The target is a bacterial SUF system NifU family Fe-S cluster assembly protein.

Target sequence: MMNDLRDLYQELILEHSRKPRNFGKLDKYDYYERGSNPLCGDQYELFIKCDDRIISDISFSGSGCAISQASASVMTDVIKGKSIKTAQDYINGFSKVITNGEPSEGLPTRLQAFAGVHNFPVRVKCAILPWRILEAVIKKIEHLKNNNS

Starting minibinder sequence: SRERLEELLRMLEELERLAKEGKISFRAAFLQGVKYHKEMVKHVTPKEMELYRSFKATLKRIFRRGVDND

The predicted pose of the binder on its target:
Amino acid sequence: MMNDLRDLYQELILEHSRKPRNFGKLDKYDYYERGSNPLCGDQYELFIKCDDRIISDISFSGSGCAISQASASVMTDVIKGKSIKTAQDYINGFSKVITNGEPSEGLPTRLQAFAGVHNFPVRVKCAILPWRILEAVIKKIEHLKNNNS
Amino acid sequence: SRERLEELLRMLEELERLAKEGKISFRAAFLQGVKYHKEMVKHVTPKEMELYRSFKATLKRIFRRGVDND
């Protein structure tokens, strides 16, 4: 089967794994979280500055496979400047793209690049890891703001 | 059938044209093109591989333009 659109996506994934966007620790940040994938040893940290429910800055650090690094790089690039609500929508949509292999209308085209991992459970775990860390940060943000109101 | 594969290629090329004209976004064209690809792979055989390669080349252009316009 010509089964896949891997060659459509490969250049994007390689670009982001070799030259990740938003790599490094922020000088100023409001939130920090880390996560790892014990199956393959991927380890990442996120640094997030949040102003008025907008993720005004985001970066990541760590190491892992090409898929997880590309996922983290693209994630930070599309999430920067977005509201918490949009970030939640992107988390949910991306999870469906990589699990079902189905495109999602609400997501930037770059995130559709990861649809090909849906046939490979280990690669799905690599692709989702940075997004699970983001989700954990968002839960912190929501819980702290609810407690302060 | 080969006729259906040729039709799918023409439909994809039309999506690319509409996107280039600004009548739809490249993101929307790509999403629909992926649906056409699913049908394409159900019918393609080794005899139609050149049509399939042409289809993928067009879809790749649409994808790249969608990424650039994100």
């Amino acid at each position: 089967m010509m089964n896949d659109l891997r060659d459509l996506y490969q250049e994007l994934i390689l670009e982001h794994s070799r030259k990740p966007r938003n790599f490094g620790k922020l000088d100023k940040y409001d939130y920090y979280e880390r996560g790892s994938n014990p199956l393959c040893g991927d380890q990442y940290e996120l640094f997030i500055k949040c102003d008025d429910r907008i993720i005004s800055d985001i970066s990541f650090s760590g190491s892992g496979c090409a898929i997880s690094q590309a996922s983290a790089s693209v994630m930070t690039d599309v999430i920067k400047g977005k509201s918490i609500k949009t970030a939640q929508d992107y988390i949910n949509g991306f999870s469906k793209v990589i699990t079902n292999g189905e495109p999602s209308e609400g997501l930037p085209t770059r995130l559709q690049a990861f649809a090909g991992v849906h046939n490979f459970p280990v690669r799905v775990k690599c692709a989702i890891l940075p997004w699970r860390i983001l989700e954990a940060v968002i839960k912190k943000i929501e819980h702290l703001k609810n407690n302060n109101s | 059938s080969r006729e259906r594969l040729e039709e799918l290629l023409r439909m994809l090329e039309e999506l690319e044209r509409l996107a280039k004209e600004g009548k739809i976004s490249f993101r929307a064209a790509f999403l629909q093109g992926v649906k056409y690809h699913k049908e394409m792979v159900k019918h393609v055989t080794p005899k139609e591989m050149e049509l399939y390669r042409s289809f993928k080349a067009t879809l790749k252009r649409i994808f790249r333009r969608g990424v650039d316009n994100d």

Every structure and outcome described here is a computed prediction, and none rests on a binding measurement.

The first candidate carries L31Y in the binder's second helix, and the modelled interaction gets stronger. Leucine rests against P103 and E105 in a target loop, and tyrosine keeps both while also reaching S104. A flat ring with a polar tip plausibly suits a surface that mixes proline with polar groups. Nearby, binder R27 shifts its hydrogen bond from the backbone of target L107 to that of G106. This candidate becomes the current lead.

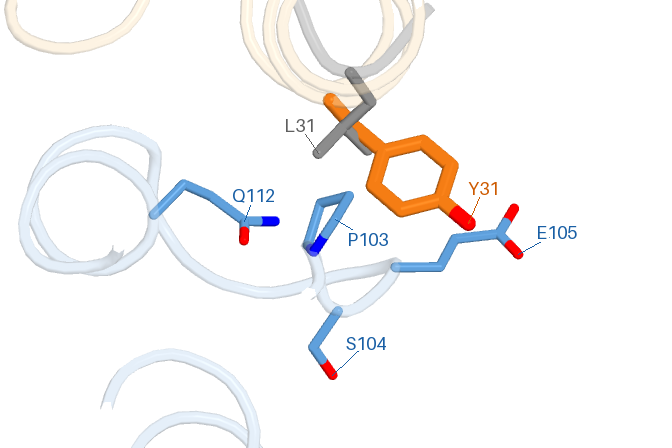
L31Y beside target P103, S104, E105 and Q112, with the old side chain in gray, the new one in orange and target residues in blue. Throughout, dashed lines are the polar contacts of just the one model drawn; the text goes by what most predictions agree on, which may be fewer bonds.

H43I, in the same helix, leaves predicted binding essentially unchanged. Neither histidine nor isoleucine makes a lasting contact with the target, so the added hydrophobic surface has no partner there. The edit is not kept.

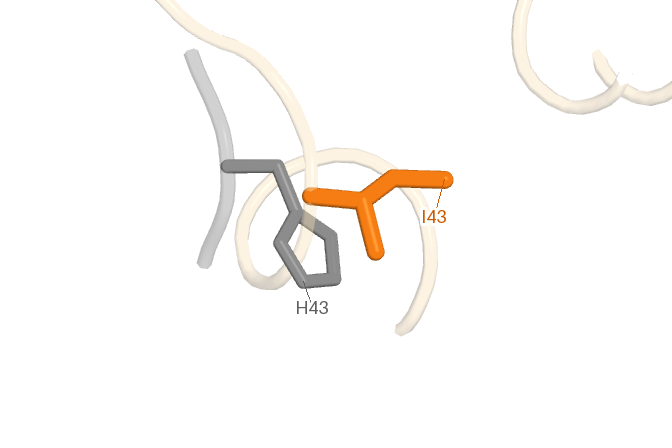
H43I, with no target residue near enough to be drawn.

With Y31W, the binder is predicted to bind more weakly than the current lead. Tryptophan touches the same target residues as tyrosine, P103, S104 and E105. Elsewhere, however, binder V34 loses target L5, and binder Y52 loses both its contact with target N3 and its hydrogen bond to the backbone of D4. The larger ring may alter how the binder sits, and tyrosine stays.

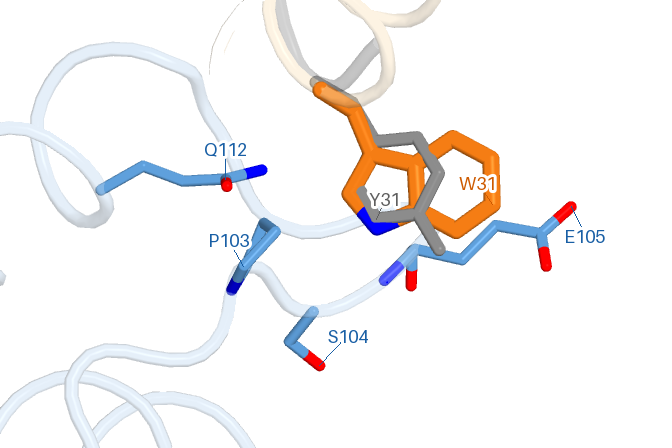
Y31W next to target P103, S104, E105 and Q112.

V44I+F63N is far inferior by the score. The model cannot place this binder reliably, so its new contacts are unknown. In the current lead, binder V44 lies in a loop and only grazes target N3, while F63, in the third helix, nestles against target L8, T109 and A113. Putting a small polar amide in that largely nonpolar site is the likelier cause, though the pair does not separate the edits. Both are dropped.

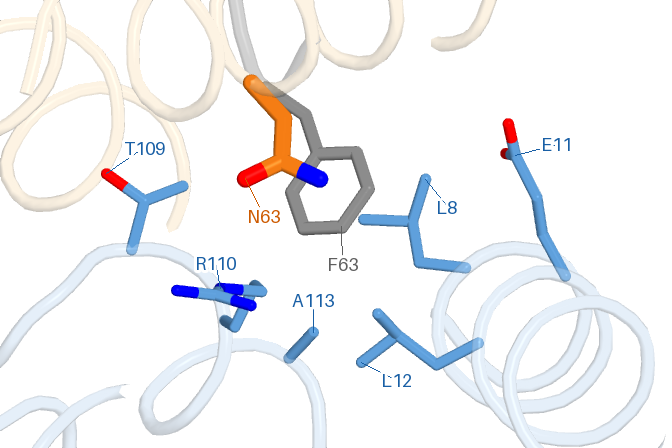
F63N laid onto the earlier design's pose, with target L8, E11, L12, T109, R110 and A113.

Y31F makes the modelled interaction weaker. Phenylalanine still covers target P103, S104 and E105, but binder V34 loses target L5, and binder V41 and Y52 lose target N3. The edit removes only a hydroxyl, which suggests that the polar tip matters, although no hydrogen bond from it is seen to explain why. The current lead keeps Y31.

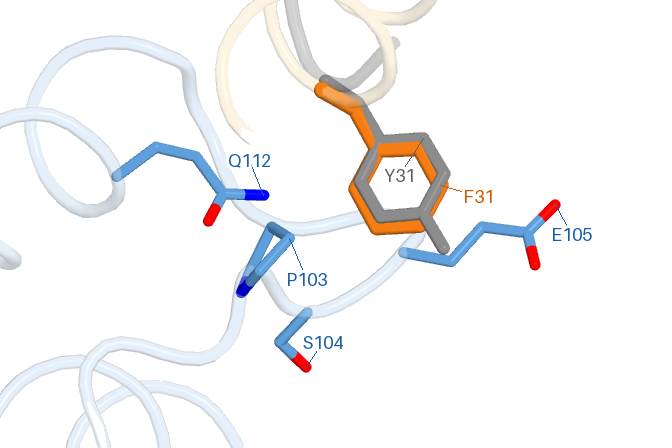
Y31F alongside target P103, S104, E105 and Q112.

The candidate F26W+R27S, with both edits in the second helix, is predicted to bind more tightly. Binder residue 26 only skims target T109 with either ring. R27 lies along target L107 and P108 and hydrogen-bonds to the backbone of G106, whereas serine just brushes L107 and T109. In the third helix, binder L59 gains target L5 and F63 gains target Y9, while Y52 loses its bond to the backbone of target D4. Removing the long arginine may let the binder settle against the target's N-terminal helix, but neither edit can be credited alone. Both pass into the current lead.

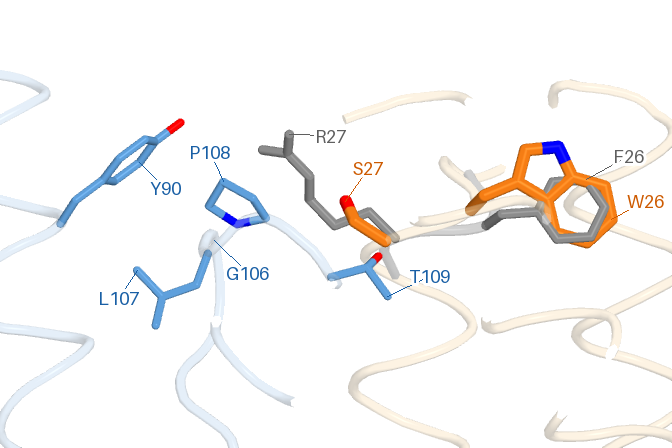
F26W and R27S near target Y90, G106, L107, P108 and T109.

V44L scores about the same as the current lead and is set aside. Neither side chain holds a persistent contact with the target from this binder loop. That tolerance adds to the suspicion that F63N caused the loss in V44I+F63N.

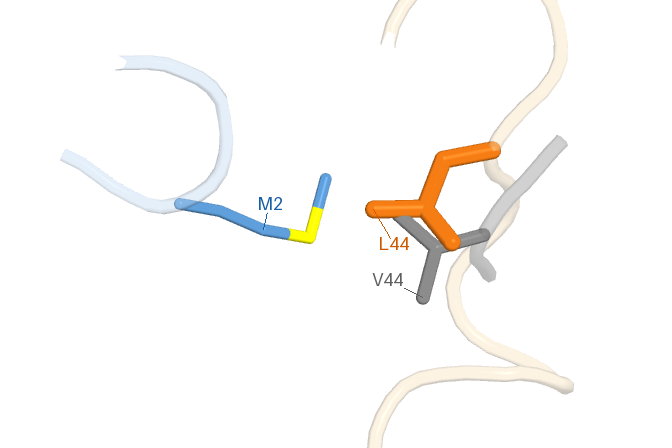
V44L with target M2.

For K60P+F63L, predicted binding is much weaker, and no dependable bound arrangement emerges. In the current lead, binder K60 leans on target L8, and F63 sits among target L8, Y9, T109 and A113. Proline lacks the backbone NH that a helix needs and may distort the third helix, while leucine offers less surface than phenylalanine. Either could be responsible, and neither is kept.

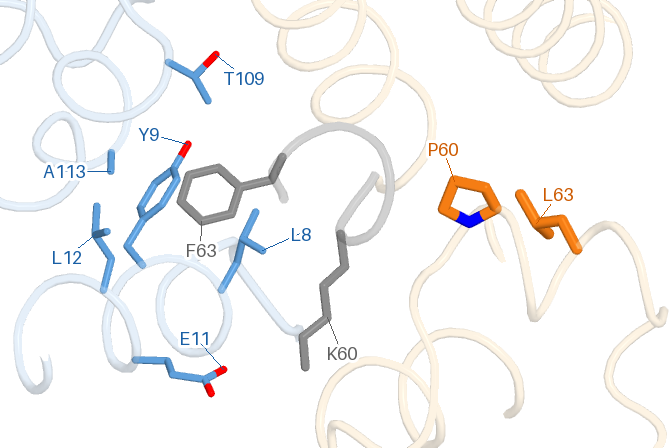
K60P and F63L laid onto the earlier design's pose, with target L8, Y9, E11, L12, T109 and A113.

F63V on its own makes the modelled interaction much weaker. Valine retains target T109 but no longer reaches L8, Y9 or A113. Binder F30 picks up target A113 and binder L59 trades target L5 for L8, without making up the loss. Being hydrophobic is evidently not enough here: the site seems to need a ring large enough to bridge the target's N-terminal helix and the helix bearing T109. F63 stays.

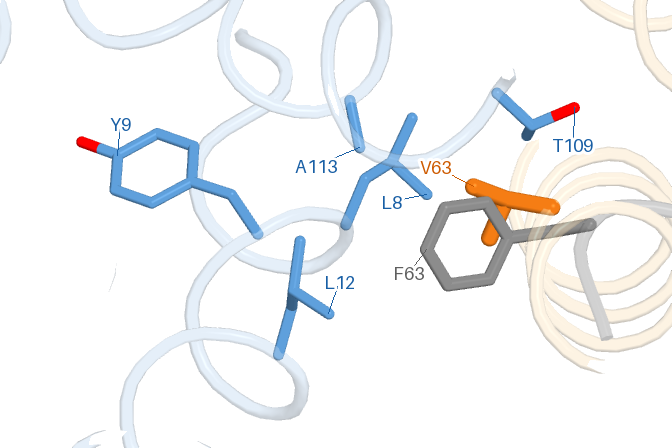
F63V among target L8, Y9, L12, T109 and A113.

K56M, in the third helix, is superior by the score. Lysine forms a salt bridge with target D7 and a hydrogen bond to the backbone of D4, and methionine gives up both to lie against D4. Binder Y52 now touches target M1 and hydrogen-bonds to its backbone, and binder V67 reaches target L12, although binder V34 and L59 lose target L5 and F63 loses A113. An exposed salt bridge is often worth little because water competes for both charges, so a flexible, neutral side chain may allow a better overall fit. The current lead takes up M56.

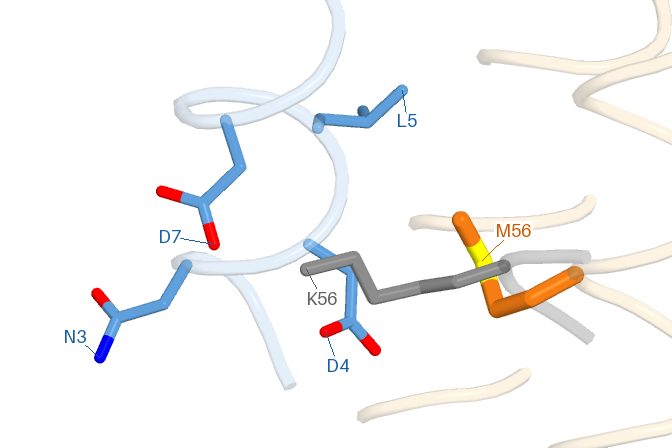
K56M beside target N3, D4, L5 and D7.

The modelled interaction gets weaker with K35P. Both lysine and proline make only glancing contact with target P103, but binder K38, a turn further along the second helix, loses its salt bridge to target E102. Proline probably disturbs the helix that positions that charge. Binder F63 regains target A113, which does not compensate, and the edit is discarded.

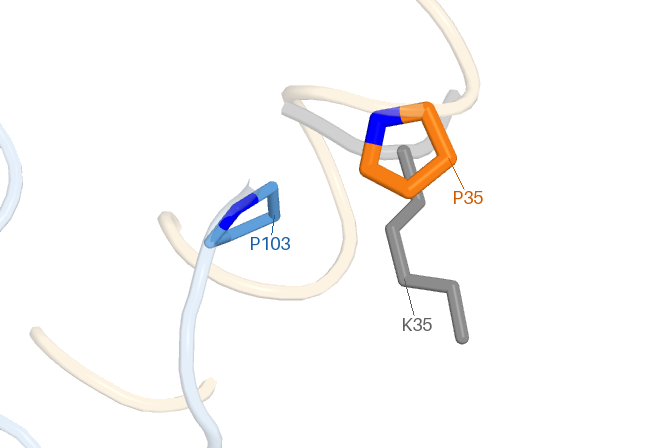
K35P near target P103.

S27A+S54A brings no appreciable change in predicted binding. Alanine at binder position 27 skims target L107, P108 and T109 just as serine does, and position 54, in the third helix, has no regular partner on the target either way. Neither hydroxyl appears to be needed, and the current lead remains as it is.

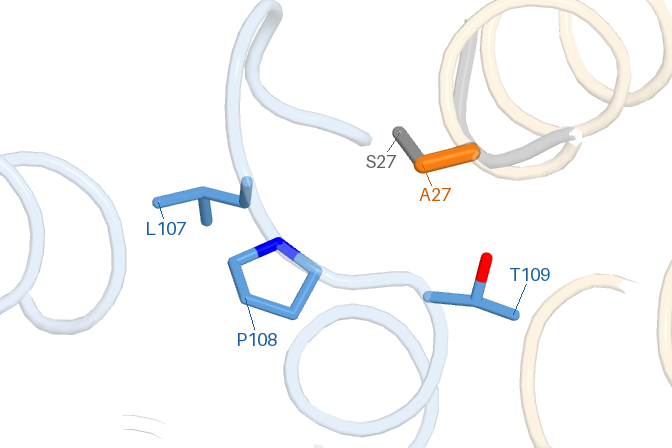
S27A with target L107, P108 and T109.

S27Y+Y52I is predicted to bind far more weakly. The new tyrosine at binder position 27 makes fuller contact than serine, lying along target G106, L107 and P108. At position 52, however, tyrosine had rested on target M1 and D4 and hydrogen-bonded to both, while isoleucine meets only N3. Binder H37 and M56 also pick up target N3, suggesting a rearrangement at the target's N-terminus. The loss of Y52 is a plausible cause, but bulk at position 27 could contribute too. Neither edit is carried forward.

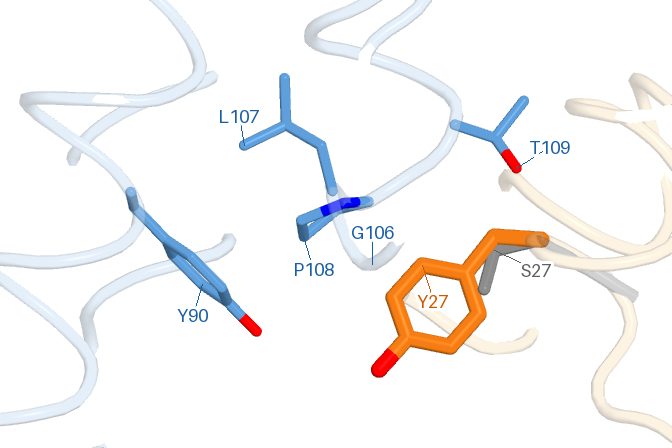
S27Y against target Y90, G106, L107, P108 and T109.

With D70V, at the binder's C-terminus, the modelled interaction gets much weaker. Aspartate sits against target P108, T109 and R110, hydrogen-bonds to the backbone of T109 and R110, and forms a salt bridge with R110. Those residues begin a target helix, where free backbone NH groups welcome a negative charge. Valine has no such chemistry and merely grazes R110. Binder F30 and F63 also lose target Y9, and a new salt bridge from binder R64 to target E11 does not offset the damage. D70 is retained.

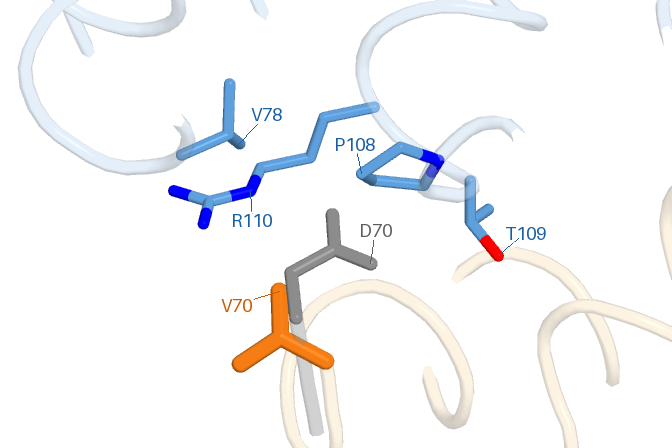
D70V near target V78, P108, T109 and R110.

The candidate M56L+V67R is much inferior by the score. Leucine at binder position 56 touches target D4 as methionine does. Further along the third helix, V67 contacts target L12 and R110, whereas arginine loses L12 and places its positive charge beside that of R110. Binder F30 and F63 lose target Y9, while binder K60 gains a salt bridge to target D7. The contacts point toward V67R, though its effect is not isolated, and both edits are dropped.

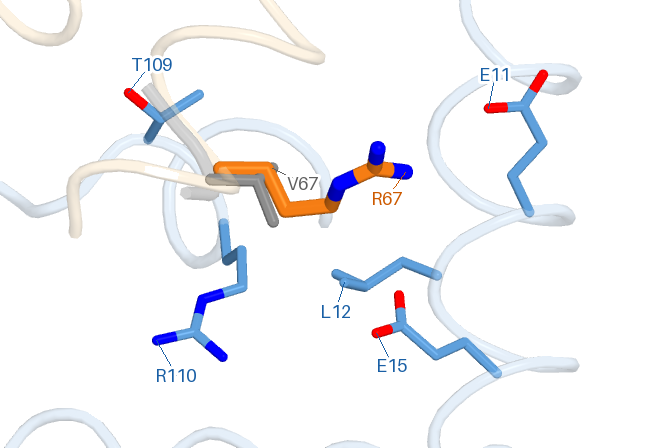
V67R with target E11, L12, E15, T109 and R110.

Predicted binding is much weaker with L59Q. Both side chains make only marginal contact with target L5, so direct contacts do not explain the size of the loss. Elsewhere, binder Y52 no longer rests against target M1, and binder V67 loses target L12. Leucine may support the binder's own helical packing, or keep the interface nonpolar, in a way that glutamine cannot. L59 stays.

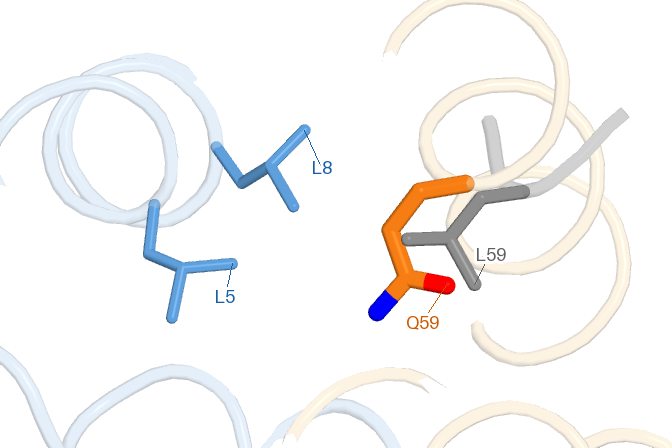
L59Q near target L5 and L8.

Y31K is predicted to bind much more weakly than the current lead. Lysine still reaches target P103, S104 and E105, but forms no salt bridge with the glutamate. Binder F30 loses target T109, while binder S27 gains a hydrogen bond to the backbone of target L107 and binder V34 regains target L5. A flexible chain probably covers this loop less effectively than a rigid ring, and the edit is not adopted.

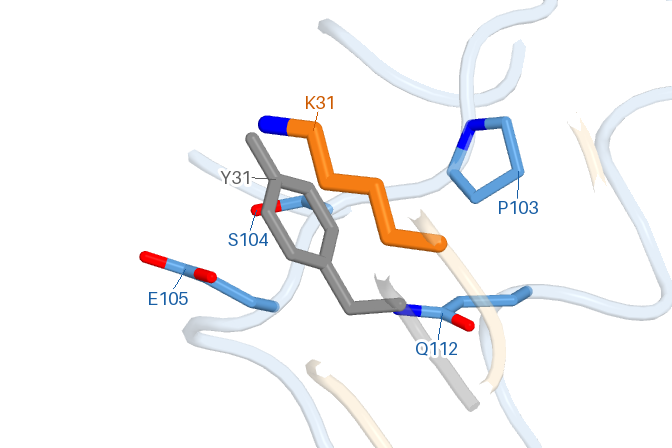
Y31K beside target P103, S104, E105 and Q112.

Y31L restores the starting residue, and the modelled interaction becomes much weaker. Leucine keeps target P103 and E105 but lets go of S104, and binder F30 loses target Q112. Tyrosine's advantage therefore persists after the edits at positions 26, 27 and 56, and the current lead is unchanged.

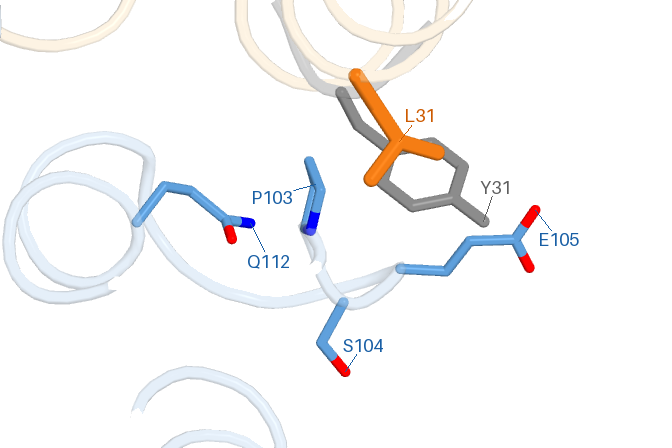
Y31L next to target P103, S104, E105 and Q112.

The best design overall carries F26W+R27S+L31Y+K56M. It is far superior to the starting design by the score, and its interface is predicted with confidence.

Final sequence: SRERLEELLRMLEELERLAKEGKISWSAAFYQGVKYHKEMVKHVTPKEMELYRSFMATLKRIFRRGVDND

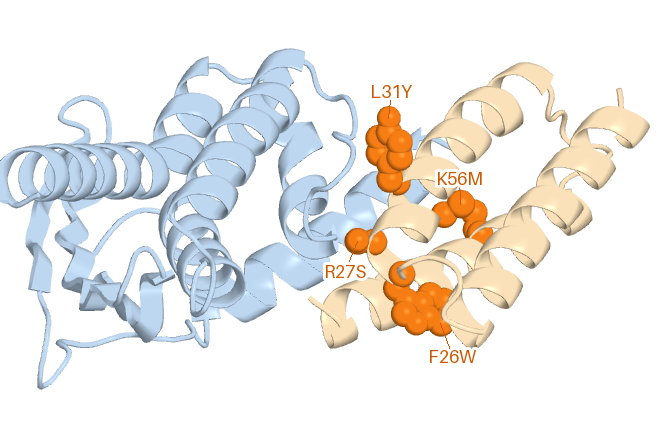
The final complex, with the target in pale blue, the binder in pale orange and the side chains that differ from the start as orange spheres.

Against this target, the predictions favor a binder whose second and third helices span the N-terminal helix, the loop from E102 to P108 and the helix beginning at T109. At the center they favor a large aromatic ring, binder F63, against target L8, Y9, L12 and T109. It is flanked by binder F30 on target Y9, T109 and Q112, a compact nonpolar V67 on target L12 and R110, and a hydrophobic L59. Over target P103 to E105, tyrosine at binder position 31 outperforms the other rings tried, and outperforms leucine and lysine by a wide margin.

At the edges, the favored design has an acidic binder residue 70 at target T109 and R110, binder K38 paired with target E102, and binder Y52 hydrogen-bonded to target M1 and D4. Methionine is preferred to lysine at binder position 56. A small residue at 27 works well alongside W26, while positions 43, 44 and 54 seem to offer little to gain. The predictions argue against shrinking F63, making L59 polar, removing the carboxylate of D70 or putting proline in the contacting helices. Less certainly, because those edits came in pairs, they also argue against replacing Y52 or placing a positive charge at binder position 67, beside target R110.